User: The target is nucleoside triphosphate pyrophosphatase from Maricaulis maris.

Target sequence: MTRFILASGSQIRADILRQAHIPFEIIKSDVDESVIKAERADLSPRDMALCLAEAKVEPVSLAHPDALVLGADQTMELDGELLDKLPQASLARARLERMRGRPHFLHSGLALLRAGQPVWRYQQTSTIHVRGFSDAFLDQYLENAGFALTASVGAYAYEGLGSQLFERVEGDYYAILGLPLLPLTAVLRDHGVLQQ

Starting minibinder: SEAEARRLAHEFFDAMEERIRHAGGAARRKLRRIRAEFLLHLGDQSRESRRQRAILFRALMRLMRREGGDEERARRVYRAS

Modelled complex:
């Protein structure tokens, strides 16, 4: 049976795999994503997600050549700009005002490697349409959102209070949460991690 | 002050964007991303924001070695941040 490793410290991604009954191990990469983002700032937001996924998986795959190893990342794009987490909550109003009444994009990147060699790459984009919320709503949101204002790039948690920001969503539920599960399970079946 | 540091940064980045206006799209995108992230962390003296600015400054210096630019002015902007 093929050994499967998630090269990610993401609790959300691990929970998605666990709830889907996919057998896996977690071996975290020590890659500095901030350095990669700065060095590869030439990349589109879409390609950055795959670049980060590849950077995280490669060292783990080399260290565990008997395993199939998954790297994953997700970037957020607004008006062609790659967004990052806010360093402080006081900046959240301006970010949410930029997002108001407009779409933004979540770009997922997956890389599956064996013994340092690419086996499979995958990219998927979800579109989040933020409604034209009032200033009164925004005031209340900022009072109640708590840690989400800086823990998440968009200043929201998708499943929590942040759900009140959205008018329409185009994309797969799992991909939006952080892991494009359906294409992943297809390739895991092809490689004997999951039953056909 | 933070206001003066921000003004110096904007002036430097405006000049640098003009300098590379005819460079390839990748170089121009990199400068704009470095600018946006550097300014996001400007004025925040936490350890993490200082670390982010240092990383971005090193990436900026690498870009300038390839595209040209006023390295001494870039250092002044960084020291003021």
């Amino acid at each position: 049976m093929t050994r499967f490793i998630l090269a990610s410290g993401s609790q959300i991604r691990a929970d998605i795999l666990r709830q889907a009954h996919i057998p896996f191990e977690i071996i975290k990469s020590d890659v500095d994503e901030s350095v990669i983002k700065a060095e590869r700032a030439d990349l589109s937001p879409r390609d950055m997600a795959l670049c980060l996924a590849e950077a995280k998986v490669e060292p783990v795959s080399l260290a565990h050549p008997d395993a199939l190893v998954l790297g994953a990342d997700q970037t957020m794009e607004l008006d062609g700009e790659l967004l990052d987490k806010l360093p402080q909550a006081s900046l959240a109003r301006a970010r949410l005002e930029r997002m108001r009444g407009r779409p933004h994009f979540l770009h997922s990147g997956l890389a599956l490697l064996r013994a340092g060699q690419p086996v499979w790459r995958y990219q998927q984009t979800s579109t989040i349409h933020v409604r034209g919320f009032s200033d009164a709503f925004l005031d209340q949101y900022l009072e109640n959102a708590g840690f989400a204002l800086t823990a998440s790039v968009g200043a929201y948690a998708y499943e929590g209070l942040g759900s009140q920001l959205f008018e329409r969503v185009e994309g797969d539920y799992y991909a939006i949460l952080g892991l494009p599960l359906l294409p992943l399970t297809a390739v895991l079946r092809d490689h004997g991690v999951l039953q056909q | 002050s933070e206001a003066e540091a921000r003004r110096l940064a904007h002036e430097f980045f405006d000049a640098m964007e003009e300098r590379i206006r005819h460079a390839g799209g990748a170089a121009r995108r990199k400068l704009r991303r470095i600018r946006a992230e550097f300014l996001l962390h400007l004025g925040d003296q936490s350890r993490e924001s200082r670390r982010q600015r240092a990383i971005l400054f090193r990436a900026l210096m690498r870009l300038m070695r390839r595209e040209g630019g006023d390295e001494e002015r870039a250092r002044r902007v960084y020291r003021a941040s």

Every structure and outcome here reflects a computed prediction, not a lab measurement.

In round 1, is the interaction likely to be reinforced by swapping L to D at binder position 40?

Reply: No, it is predicted to be badly undermined. L40, on the binder's second helix, rests against target P87, and with aspartate there is no reliable binding pose. A charged group probably suits that nonpolar ring poorly.

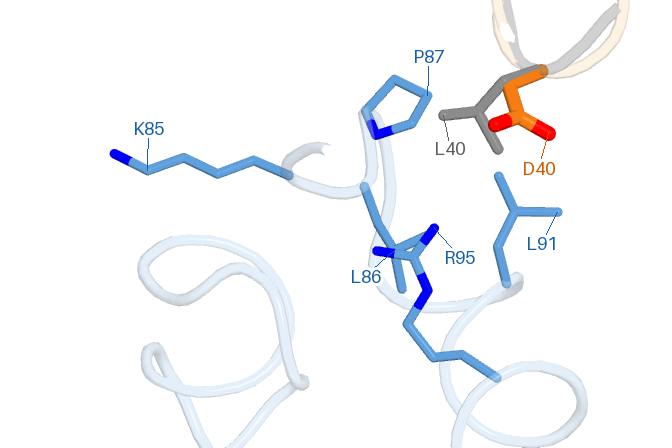
L to D at position 40, overlaid on the earlier pose near target L86 and P87, with the old side chain gray, the new one orange and target residues blue. Only one of the repeated predictions is pictured each time, with dashes for its possible hydrogen bonds; some don't hold up in repeat predictions, and the text doesn't count them.

User: I only have budget for variants that improve binding. Does E to G at position 37 qualify?

Reply: It doesn't; predicted binding is flat. Binder E37 sits near the like-charged target D84. Glycine makes no lasting contact, while binder R33 picks up target P45. Relief from repulsion may be offset by glycine's poor fit in a helix.

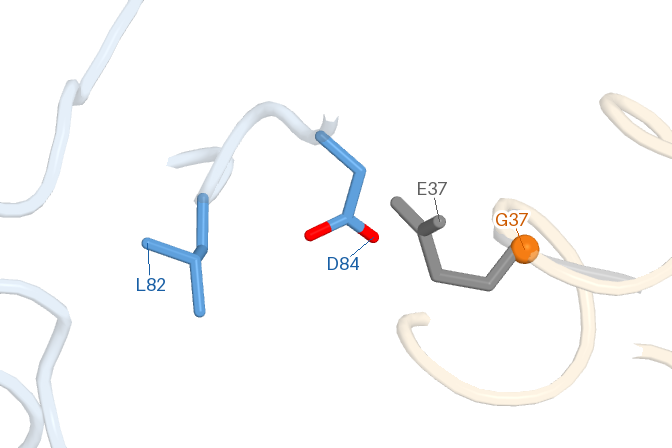
E to G at position 37, with target L82 and D84.

User: Is binding preserved, improved, or reduced following K to R at position 30?

Reply: Sharply reduced, in the prediction. Binder K30 hydrogen-bonds to the backbone of target E39 and lies against A41 and D42. Arginine keeps the charge but leaves the binder's placement uncertain, suggesting that lysine's shape matters.

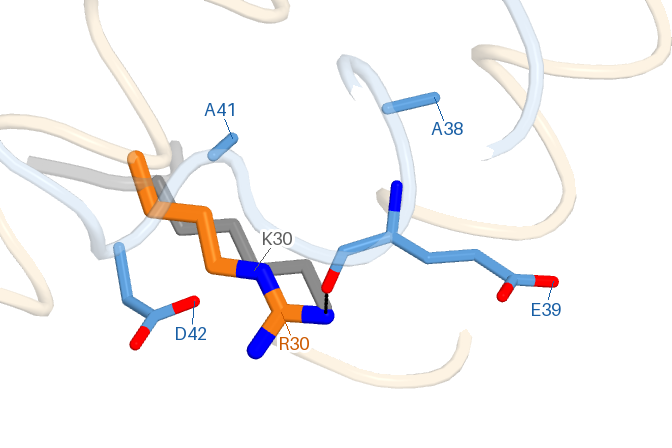
K to R at position 30, with target E39, A41 and D42.

User: Is R to K at position 62 worth pursuing?

Reply: Not for binding; it's predicted to be about unchanged. From the binder's third helix, either residue forms a salt bridge with target E39, so either positive group seems to serve.

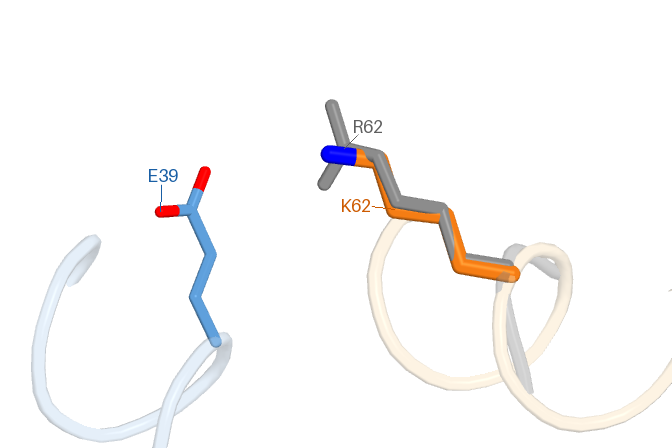
R to K at position 62, with target E39.

User: Does the binder hold on more tightly with R to P at position 29?

Reply: Seemingly not; its predicted grip loosens greatly. Binder R29 leans on target D42 and hydrogen-bonds to its backbone. Proline, which yields no dependable pose, cannot donate that bond and may distort the second helix.

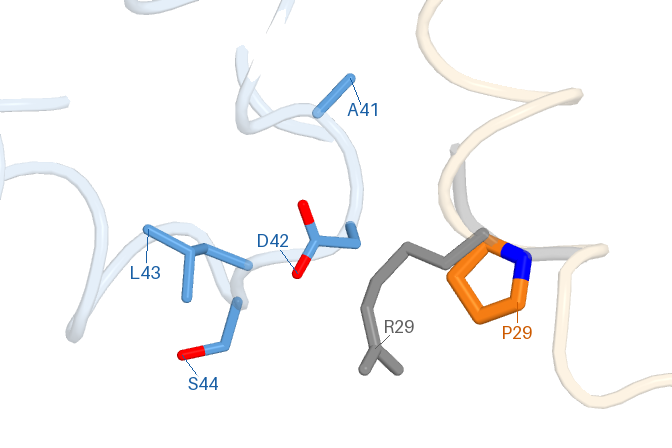
R to P at position 29, overlaid on the earlier pose near target D42 and L43.

User: Is A to F at position 26 likely to reinforce the interaction?

Reply: No, the prediction has it severely undermined. Binder A26 only grazes target D42, and with phenylalanine no convincing complex emerges. The large ring may crowd this target loop.

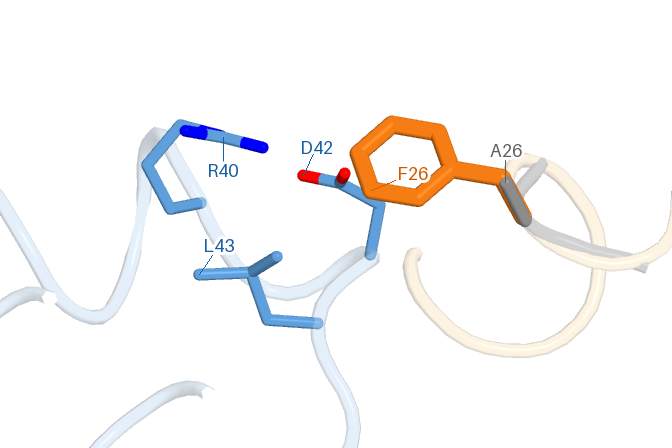
A to F at position 26, overlaid on the earlier pose near target R40, D42 and L43.

User: Does L to V at position 56 earn a place in my budget?

Reply: It doesn't; predicted binding drops steeply, and the pose becomes uncertain. Binder L56 merely brushes target A38, so contacts don't explain the loss. Valine, branched near the backbone, might unsettle the third helix.

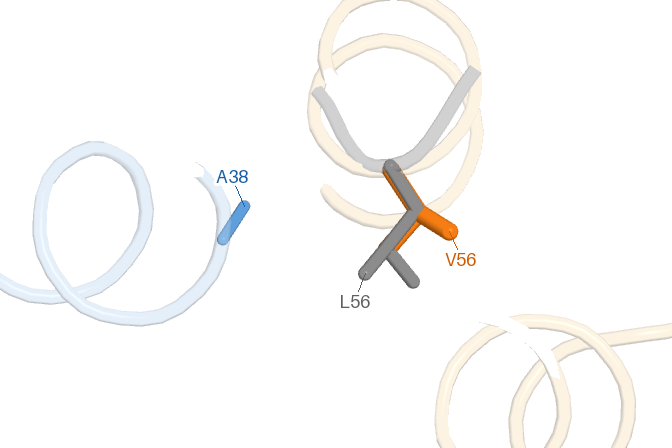
L to V at position 56, overlaid on the earlier pose near target A38.

User: Does D to H at position 44 preserve, improve, or reduce binding?

Reply: Predicted binding is preserved. D44, in a binder loop, hardly reaches target P87 and Q88. Histidine settles against both and hydrogen-bonds to Q88, but these added contacts bring no clear benefit.

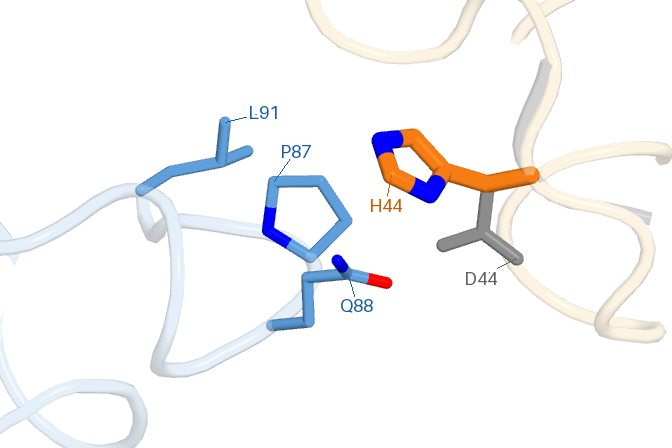
D to H at position 44, with target P87 and Q88.

User: Is I to S at position 55 worth pursuing?

Reply: No, it is expected to bind far worse. Binder I55 nestles against S34 and V35 on a target helix. Small, polar serine gives no settled pose, probably because that nonpolar packing is lost.

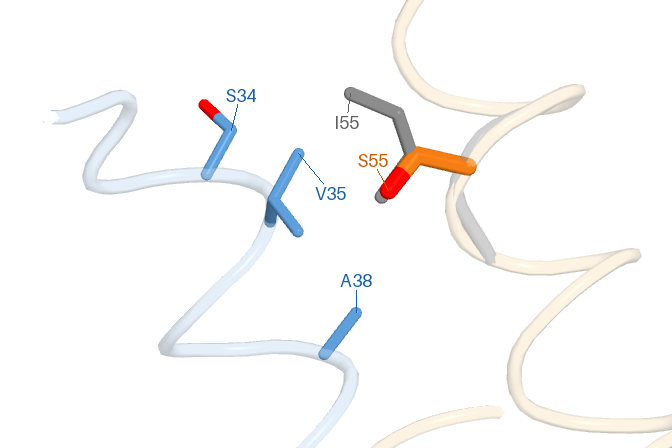
I to S at position 55, overlaid on the earlier pose near target S34 and V35.

User: In round 10, does R to Y at position 29 tighten the hold?

Reply: Seemingly not; the modelled grip is much looser, with no trustworthy pose. Tyrosine's rigid, neutral ring probably cannot reproduce arginine's flexible reach to the backbone of target D42.

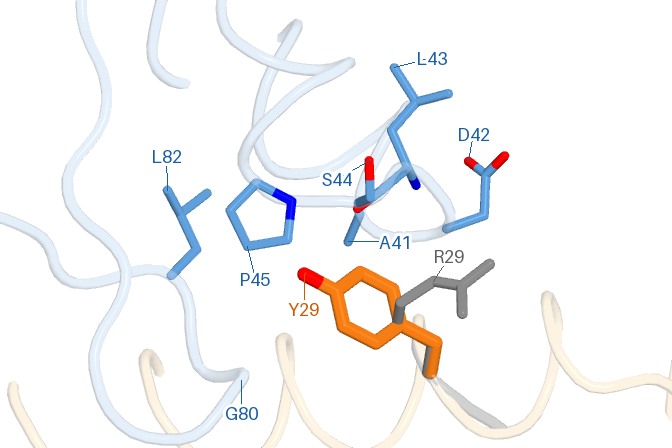
R to Y at position 29, overlaid on the earlier pose near target D42, L43 and S44.

User: Is the interaction likely to be reinforced by D to E at position 44?

Reply: No, it is predicted to stay much as is. The longer acid still only skims target P87 and Q88. Binder R62 gains packing against target E39, to no evident effect.

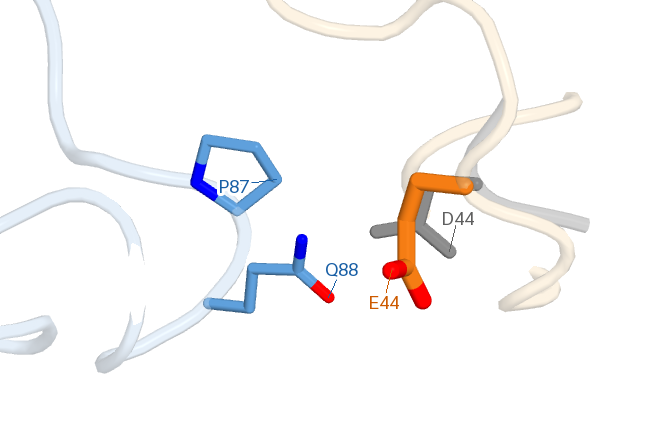
D to E at position 44, with target P87 and Q88.

User: Does A to P at position 26 qualify for my budget?

Reply: It qualifies; predicted binding goes up, and this variant replaces the start as the running best. Proline, like alanine, scarcely meets target D42, so contacts don't explain the gain. It may steady the beginning of the second helix without phenylalanine's bulk.

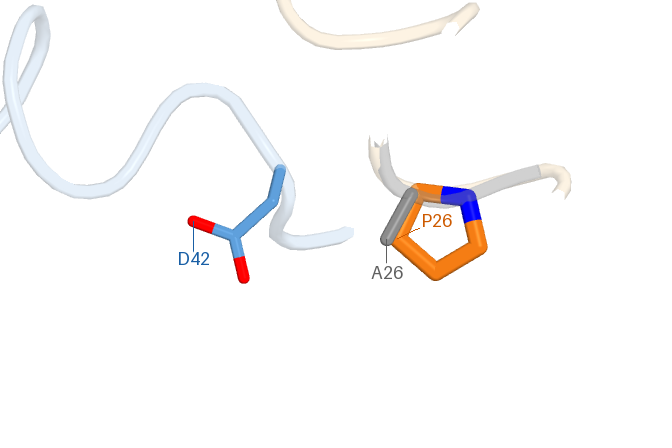
A to P at position 26, with target D42.

User: With P26 carried forward, is binding preserved, improved, or reduced by K to L at position 30?

Reply: Predicted binding is greatly reduced. Binder K30 still bonds to the backbone of target E39 and touches A41. Leucine's side chain cannot make that hydrogen bond, and the docking becomes unreliable. Since arginine also fares badly, the site seems to need lysine's slim, charged tip.

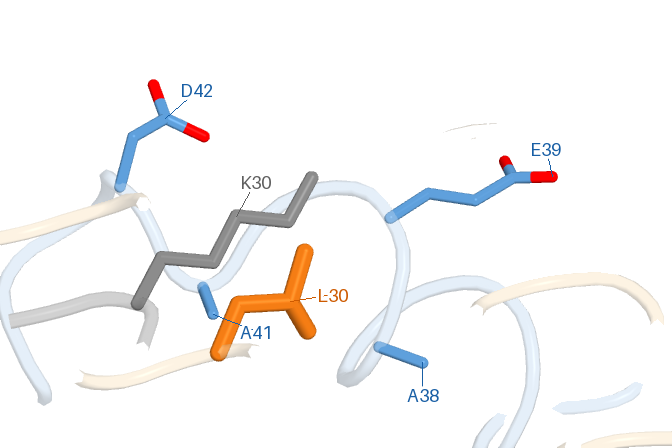
K to L at position 30, with target E39 and A41.

User: Is I to A at position 55 worth pursuing?

Reply: No, its computed binding is far worse, with no well-defined pose. Alanine is nonpolar and suits helices, yet fares like serine, suggesting that isoleucine's bulk against target S34 and V35 is what counts.

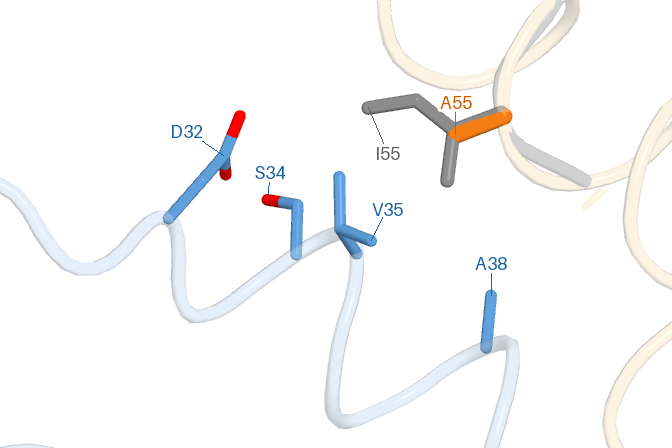
I to A at position 55, overlaid on the earlier pose near target S34 and V35.

User: Does the binder hold on more tightly with R to Y at position 33?

Reply: Seemingly yes; the predicted grip is much tighter, and the swap joins P26 in the running best. Binder R33 hydrogen-bonds to the backbone of target A41 and L43 and rests on A41 and L82. Tyrosine gives up those bonds but keeps the packing, extends it to K37, A38 and D84, and hydrogen-bonds to D84. Its ring plausibly fills the space between the target's helix and loop while still offering a polar group.

Elsewhere, binder P26, R29 and K30 gain packing against target D42, L43 and E39, respectively, while binder L40 leaves target P87.

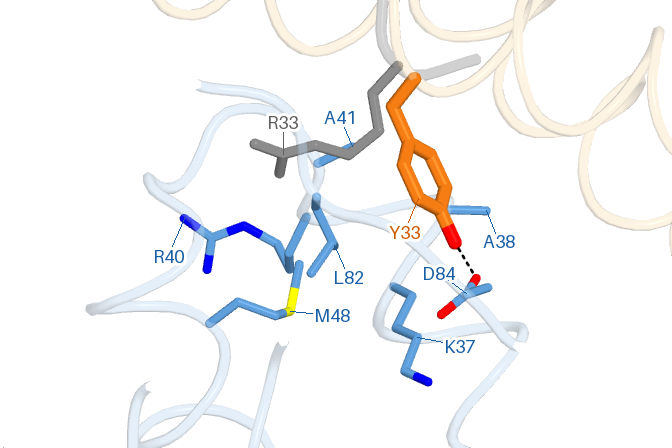
R to Y at position 33, with target K37, A38, A41, L82 and D84.

User: Is L to I at position 40 likely to reinforce that running best?

Reply: No, predicted binding stays about level, so leucine remains. Binder L40 now lies against target L86, whereas isoleucine meets P87. Unlike aspartate, either nonpolar side chain appears to suit this patch.

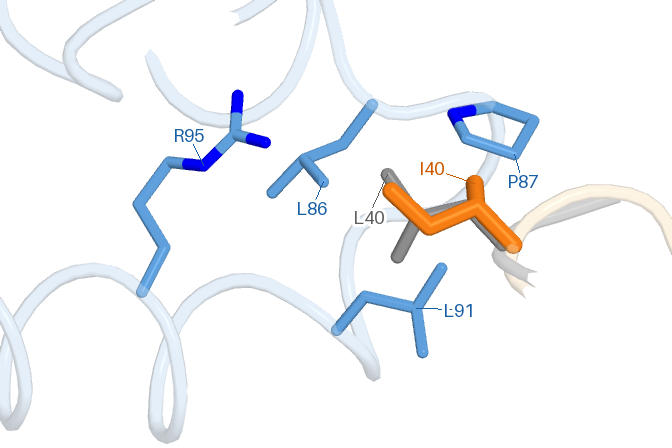
L to I at position 40, with target L86 and P87.

User: Does R to I at position 29 qualify for my budget?

Reply: It doesn't; predicted binding falls sharply. Binder R29 bonds to the backbone of target D42 and lies along L43 and S44, while isoleucine only grazes A41. Binder P26 and K30 also lose their packing against target D42 and E39. Together with proline and tyrosine, this suggests that arginine anchors the binder to this loop.

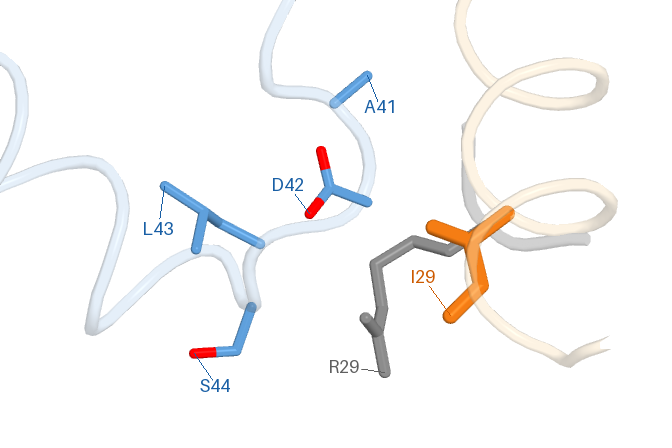
R to I at position 29, with target A41, D42, L43 and S44.

User: Which design is best overall?

Reply: The one with A to P at position 26 and R to Y at position 33. It is predicted to bind far better than the start, with a confidently modelled interface.

Its sequence: SEAEARRLAHEFFDAMEERIRHAGGPARRKLRYIRAEFLLHLGDQSRESRRQRAILFRALMRLMRREGGDEERARRVYRAS

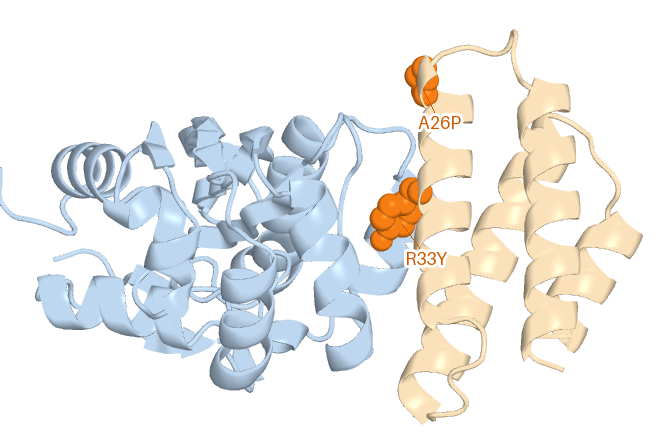
The whole final complex, with the target pale blue, the binder pale orange, and binder P26 and Y33 as orange spheres.

User: What does this target want from a binder?

Reply: On the binder's second helix, the predictions favor R29 and K30 as long, positive donors to the target backbone at D42 and E39, and aromatic Y33 spanning target A38, A41, L82 and D84. They also favor proline at 26 and a nonpolar residue at 40, beside target L86 and P87.

On the third helix, they favor bulky, nonpolar I55 against target S34 and V35, and accept arginine or lysine at 62 opposite E39. Binder H41, R51, Q52 and A59 contact target P87, D32, S34 and A38, respectively, though no swap tests them. Positions 37 and 44 tolerate the swaps tried without benefit.

The predictions argue against replacing R29 or K30, shrinking I55, or placing aspartate at 40, phenylalanine at 26 or valine at 56.